Design review of a minibinder against a thioredoxin domain-containing protein

The binder covers a surface of this thioredoxin domain-containing protein that is built mostly from loops. It offers a tryptophan, an isoleucine and an arginine, along with a short stretch of valine, threonine and serine.

Target sequence: MRKRFLFTALALFFLATAESFAQALQRHNLVPEINLPQPNGEKLALSSLRGKYVLVDFWASWCMPCKKENKYLKQAYKEFKGKNFVILSVSIDRPKDKDTWQDAIKIEGMVWHNVWDSDGKTAEKYGVTSIPAPFLIDPEGNLLSQGDNLRANDLMKTLKKYIK

The starting design is a helical minibinder of 65 residues: MTKEERFEKQRKKVLKLWEKYKGRLKDPKVFKLFESLIKIIKSPEADEGYLSMYEYFHDRLILKR

Structure prediction before any mutation:
Amino acid sequence: MRKRFLFTALALFFLATAESFAQALQRHNLVPEINLPQPNGEKLALSSLRGKYVLVDFWASWCMPCKKENKYLKQAYKEFKGKNFVILSVSIDRPKDKDTWQDAIKIEGMVWHNVWDSDGKTAEKYGVTSIPAPFLIDPEGNLLSQGDNLRANDLMKTLKKYIK
Amino acid sequence: MTKEERFEKQRKKVLKLWEKYKGRLKDPKVFKLFESLIKIIKSPEADEGYLSMYEYFHDRLILKR
């Protein structure tokens, strides 16, 4: 009885651990929430964009490679905006650069959604260690693609793969 | 002080910070990312944006601020 109970308890513990690991793997596809202020101060939540494909673009006003990507983001915006697709640019600009961030949105023609990660907590949750850092999110909030597959000429190829 | 002199002063500061603090990075993937950025900062292609990128990720990933 005691030895069977110990094996049963260990098996239940292992099964519970395996189930938690499997849920963590599925949750790994579900990206962290974004809930950040827009230039007008009103917050925009990533969860409010459920039902749409979302290209999340971590950038900064001081990041020249990020600005070079903007021509590809504009192309994607123009081609896919009527196909249940939105762009959410997330600036990692520090508070000292708030005005520079707002000016860069205008200068670079970033007419899509823009929010500000002023304390860096959202970039940290996404594991952002360099920029530009793009993430493609499906209508249920799951990660479809990230990184080099979403840069330069590969951006349009990847979007055409997922978005009809 | 000229724009070029300010850039070189800040570049030297960044390179000294890297040498002083690089031993705190335990994750080899993160270490290699910093090495790649420092290689660019040492090159003629460096600009103020790369220095800003270093300072941002130095604070976040080395100093954890």

All structures and outcomes here are in silico predictions, and none is measured. Each round mutates the parent sequence, meaning the best design so far, and is judged against it.

At the start, the binder's third helix carries the interface. Its S52 and M53 lie against target W62, Y56 spans target W62, I92 and R94, F57 covers target V128, T129 and S130, and L61 rests on T129. Binder D59 forms a salt bridge with target R94, while binder R60, close to that same positive charge, hydrogen bonds to the backbone of target D119.

Round 1 makes S52M and D59V, and predicted affinity falls. The variant cannot be placed reliably on the target, so its new contacts are unknown. Valine cannot keep the salt bridge to target R94, a plausible cost, though the methionine replacing serine beside target W62 may also contribute.

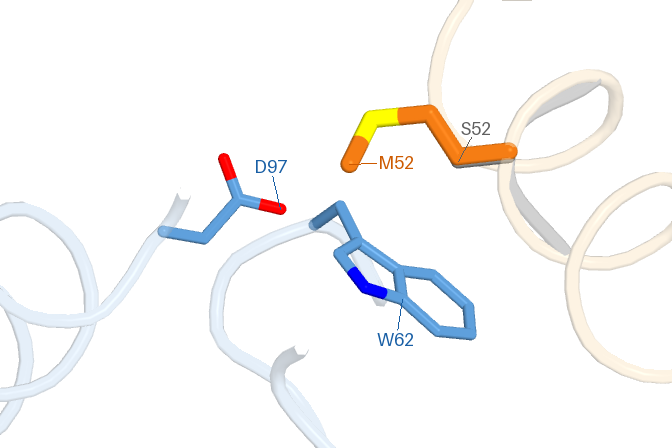
S52M laid onto the parent's pose near target W62 and D97, with the old side chain gray, the new one orange and target residues blue. Only one of the repeated predictions is pictured each time, with dashes for its possible hydrogen bonds; the text follows the consensus of the predictions, so the two can differ.

Round 2 makes K16R and S52K, and predicted affinity rises. Binder K52 keeps the contact with target W62 and adds a salt bridge to target D97. Lysine suits such a spot, with a hydrocarbon stem to lay against a ring and a charged tip to reach an acid. Position 16, on the binder's first helix, has no stable target contact before or after, so S52K is the likelier cause. Both mutations enter the parent sequence.

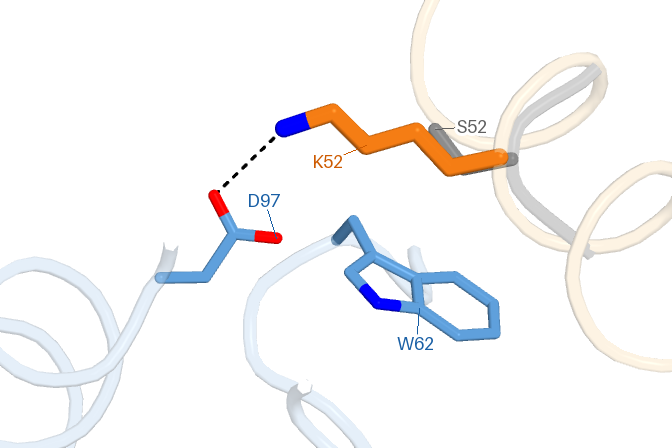
S52K with target W62 and D97.

Round 3, with E55W, F57I and L61R, underperforms badly in silico. In the parent, F57 lies along target V128 through I131, L61 meets target T129, and E55 only grazes target R94. No dependable binding mode emerges. Losing the ring while putting a charge in place of leucine probably erodes the packing around T129.

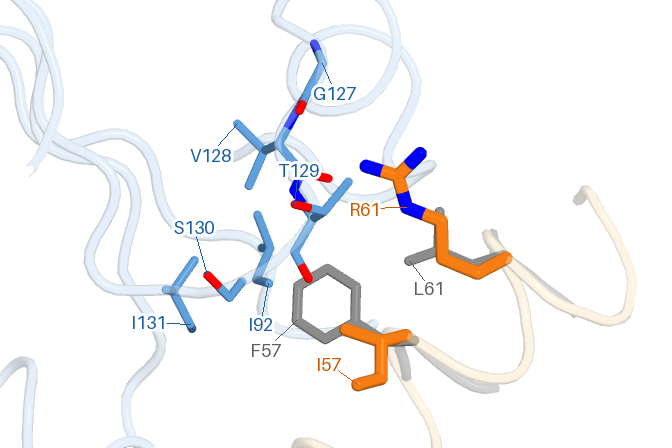
F57I and L61R laid onto the parent's pose, with target I92 and G127 through I131.

Round 4 combines Y56W and F57N, and predicted affinity falls sharply. The binder shifts: its W56 touches target I92 and A123 but no longer W62 or R94, and its N57 trades broad packing for a hydrogen bond to the backbone of target T129. Binder M53 picks up target S130, but R60 loses its bond to target D119 and L61 leaves T129. The new contacts appear to be poor compensation for those the original rings supported.

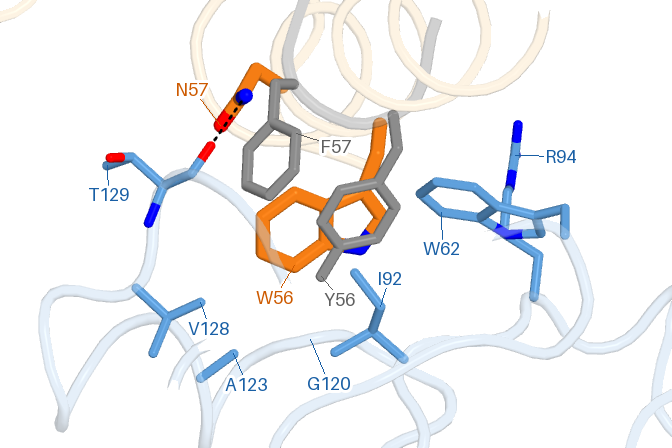
Y56W and F57N among target W62, I92, R94, A123 and T129.

In round 5, V30H and M53I bring a large fall in predicted affinity. Binder V30, on the second helix, had skimmed target T129, and M53 had rested on target W62. The variant's placement is uncertain. A branched isoleucine may follow the tryptophan less well than flexible methionine, or histidine may fit poorly at the rim.

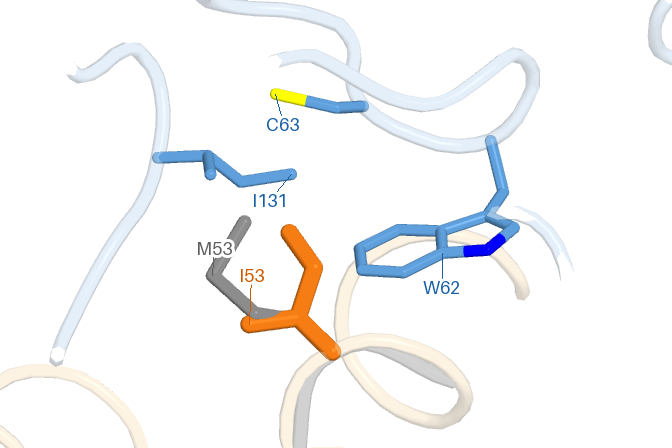
M53I overlaid on the parent's pose beside target W62, C63 and I131.

Round 6 pairs Y56R with D59H and underperforms in silico. The binder sits differently, and neither new residue holds a lasting target contact. The parent met target R94 with an aromatic ring and a negative charge. Removing both and introducing a positive arginine would be expected to suit that site poorly.

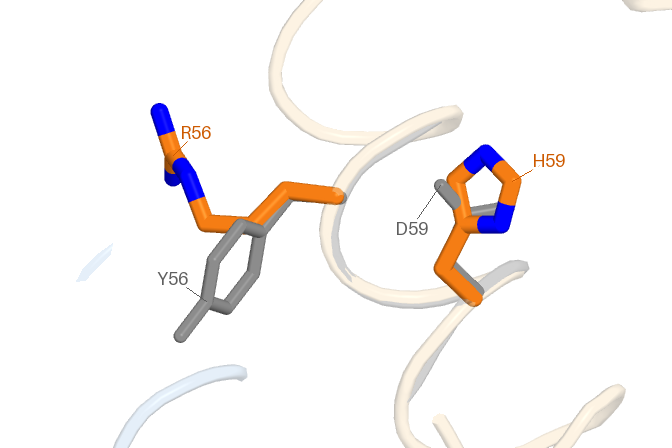
Y56R and D59H, with the old binder laid onto the new pose and no target residue near enough to draw.

Round 7 tries F57Q and D59Y, and predicted affinity falls steeply. Glutamine lacks the flat nonpolar face that covered target V128 through I131, and tyrosine lacks the charge that paired with target R94. Either loss could explain why no convincing complex forms in the model.

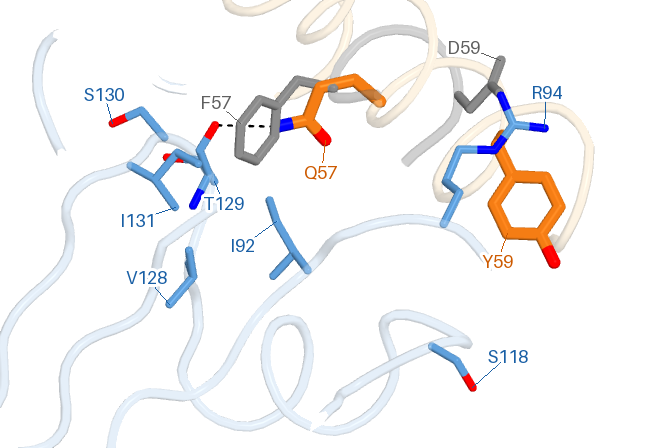
F57Q and D59Y with target I92, R94 and V128 through I131.

With Y56V and D59Q, round 8 underperforms by a wide margin in silico. Its contacts cannot be read with confidence. Valine is probably too short to span target W62, I92 and R94 as tyrosine did, and glutamine, though polar, cannot form the salt bridge.

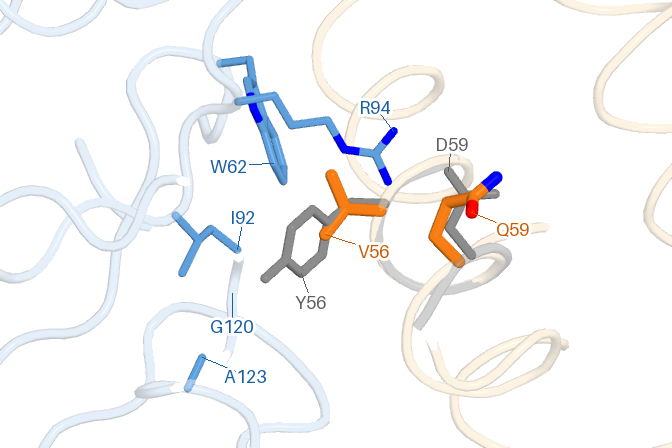
Y56V and D59Q laid onto the parent's pose near target W62, I92 and R94.

Round 9 introduces L33Y and Y56I, and predicted affinity falls a long way. Binder D59 is intact here, yet the variant finds no reliable position. This suggests that a nonpolar side chain is not enough to replace the ring of Y56, although tyrosine at binder position 33, where leucine only brushed target T129, could also be responsible.

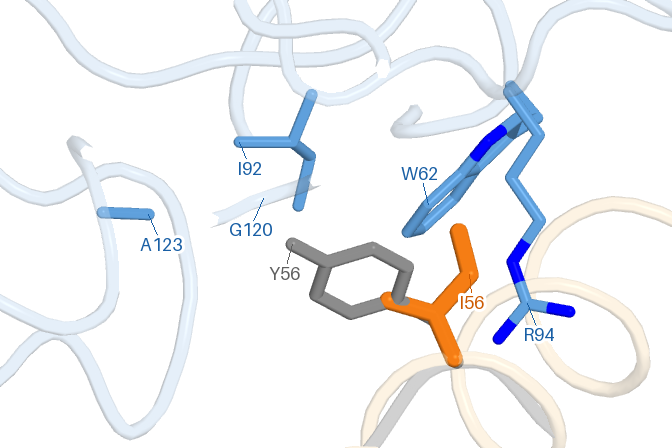
Y56I overlaid on the parent's pose, with target W62, I92 and R94.

Round 10 carries E48Y, G49D and D59Q and strongly underperforms in silico. Binder E48 had no persistent target contact, G49 lay just within reach of target W62, and D59 paired with target R94. With no trustworthy structure, the lost charge pair and a new acid near the tryptophan both remain possible causes.

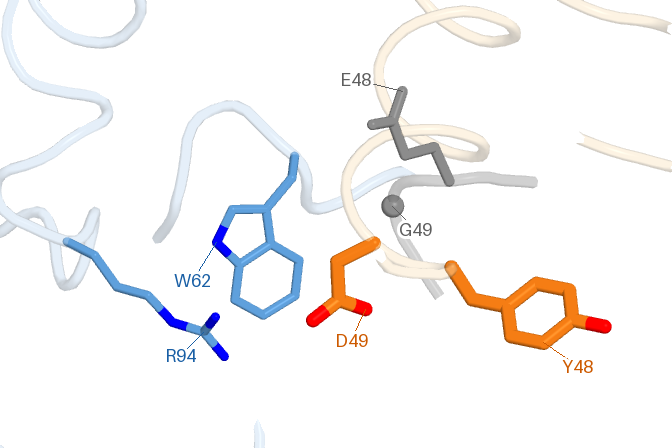
G49D and E48Y with target W62 and R94.

Round 11 makes E55D and D59A, and the fall in predicted affinity is large. Both original binder residues reached target R94, E55 only marginally. The new arrangement is unresolved, but an aspartate one helical turn away apparently does not substitute for the one at position 59.

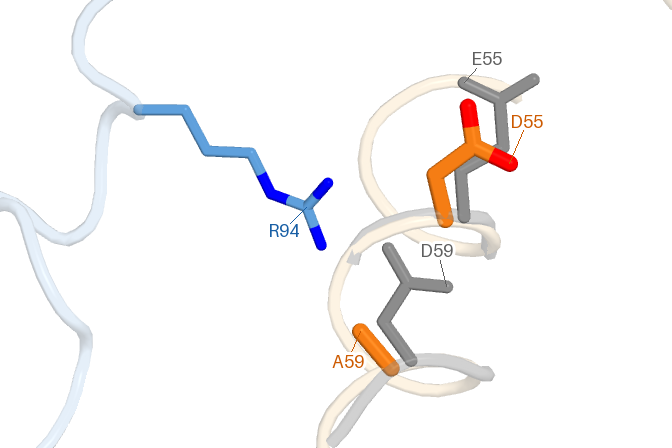
D59A and E55D laid onto the parent's pose beside target R94.

Round 12, with F57S and L61Q, underperforms heavily in silico. These mutations replace the binder's nonpolar cover over target V128 through I131 with polar groups, and no clear docking results. As in round 3, the likely lesson is that this loop needs a broad packing partner despite its threonine and serine.

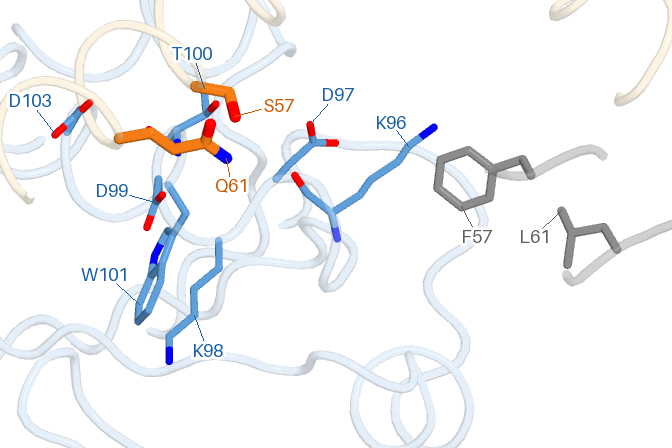
F57S and L61Q laid onto the parent's pose, with target K96 through W101 and D103.

In round 13, G49I and D59W make predicted affinity fall sharply. Isoleucine adds bulk where glycine lightly met target W62, and tryptophan removes the acid facing target R94. An indole can stack on arginine, but there is no dependable complex to suggest that it does so here.

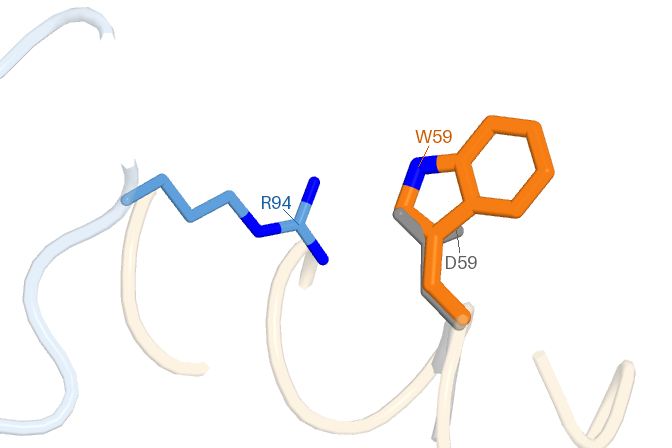
D59W overlaid on the parent's pose next to target R94.

Round 14 combines K52S, M53Q and D59Q, and it greatly underperforms in silico. The binder gives up the charges that paired with target D97 and R94 and alters its packing surface for target W62. Its position becomes uncertain, and the three effects cannot be separated. The parent sequence is still that of round 2.

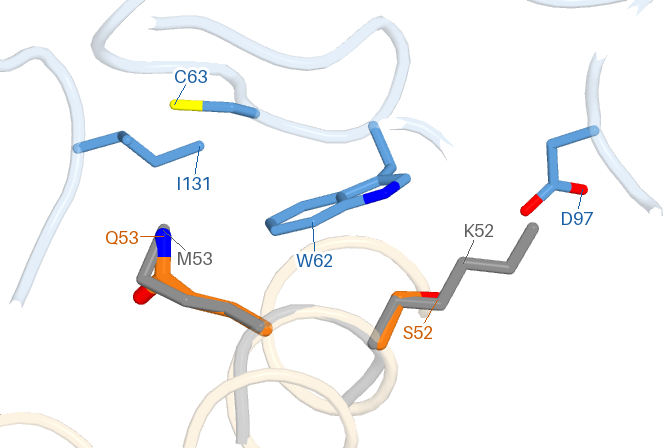
M53Q and K52S laid onto the parent's pose with target W62, C63, D97 and I131.

Round 15 combines L33N, M53Q and H58F, and it outperforms the parent in silico. Binder Q53 stays against target W62 and adds a hydrogen bond to the backbone of target I131. Binder N33 turns a glancing contact into a hydrogen bond with target T129 and also meets S130. Position 58 has no stable target contact either way. Elsewhere, binder V30 settles on target T129 and binder R60 on target G120.

Loops often leave polar groups unpaired, so the two amides plausibly help by satisfying them, though neither is tested alone. M53Q also appeared in round 14, which points to the lost charges as the trouble there. All three mutations are carried forward.

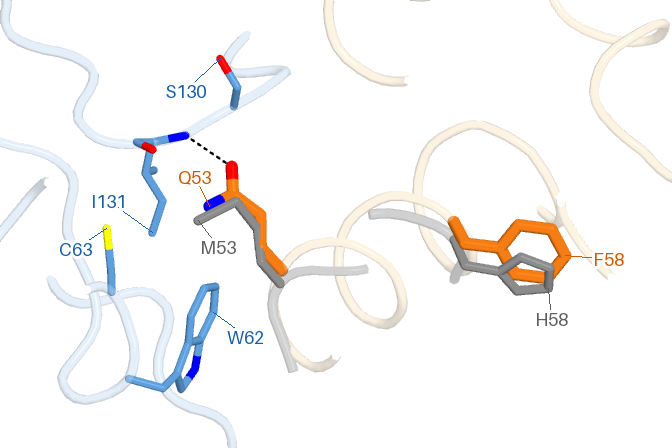
M53Q and H58F with target W62, C63, S130 and I131.

Round 16 makes K12R, F57Y and D59Q, and predicted affinity falls steeply. Binder K12 had no regular target contact, whereas F57 lay against target I92 and V128 through I131. The variant cannot be placed with confidence. An added hydroxyl may fit poorly there, but the salt bridge to target R94 is removed too, so tyrosine cannot be blamed alone.

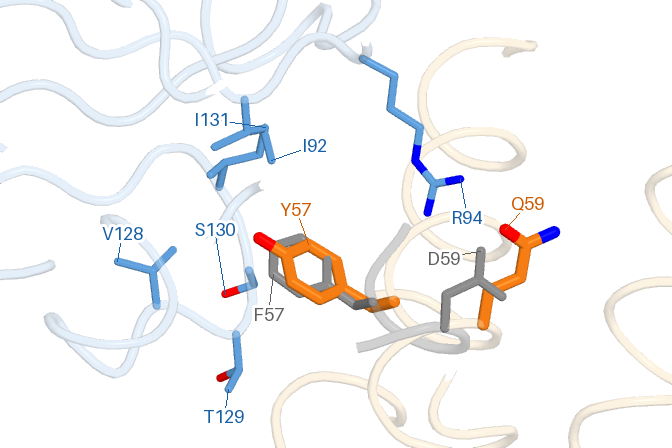
F57Y and D59Q with target I92, R94 and V128 through I131.

Round 17, with G49Y and K52M, underperforms severely in silico. Where glycine hardly reached target W62, binder Y49 contacts target W62, C63 and P65 and hydrogen bonds to the I131 backbone. Binder M52 stays on W62, and Q53 gains target S130. However, binder V30 and N33 lose their packing and hydrogen bond with target T129, and D59 loses its salt bridge to R94. The large ring may gain its local contacts by levering other parts of the binder away.

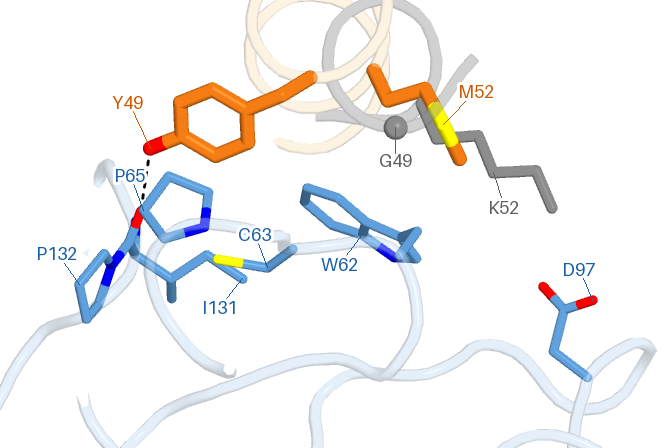
G49Y and K52M with target W62, C63, P65, D97 and I131.

Round 18 makes N33Q and F58H, and predicted affinity rises. Binder Q33 keeps the hydrogen bond to target T129 but leaves S130, and the restored H58 still makes no lasting target contact. Binder Y56 regains its contact with target W62, absent in the parent. The longer amide may let the helices settle differently, but the contacts do not clearly explain the gain. Both mutations are kept.

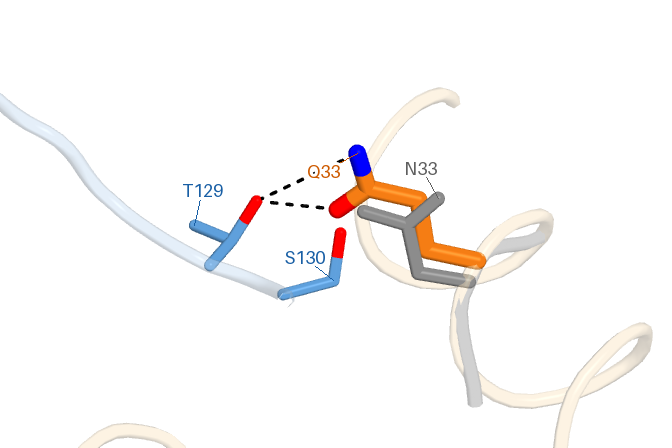
N33Q with target T129 and S130.

The round 18 design is the best overall and far outperforms the start in silico. It carries K16R, L33Q, S52K and M53Q, and its interface is modelled with confidence.

Final sequence: MTKEERFEKQRKKVLRLWEKYKGRLKDPKVFKQFESLIKIIKSPEADEGYLKQYEYFHDRLILKR

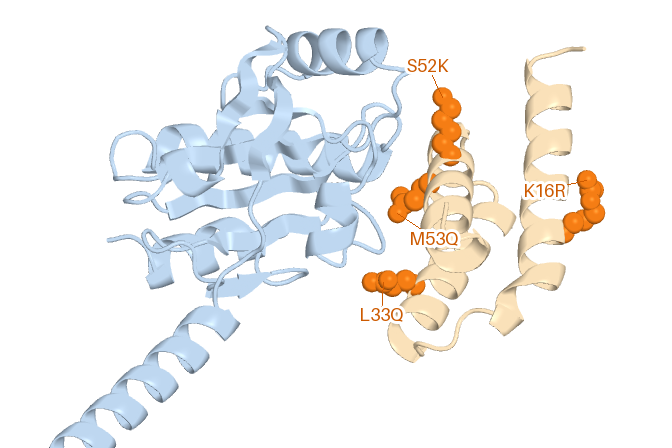
The whole final complex, with the target pale blue, the binder pale orange and side chains that differ from the start as orange spheres.

The predictions favor a binder helix that presents two aromatic rings and an acid: Y56 across target W62, I92 and R94, F57 against target I92 and V128 through I131, and D59 paired with target R94. Every variant that changes one of these underperforms in silico, although always alongside other mutations. Binder L61 and V30 add nonpolar contact with target T129, Y50 rests on target P65, and R60 reaches the target's D119 backbone and G120.

Around that core, the predictions favor flexible polar side chains. Glutamine at binder position 53 both lies on target W62 and bonds to the I131 backbone, and an amide at 33 bonds to target T129. Lysine at 52 keeps its contact with W62, though its salt bridge to target D97 does not persist in the final model. The predictions argue against replacing either ring with a small, branched or polar residue, removing the charge at 59, making 61 polar, or adding bulk at 49.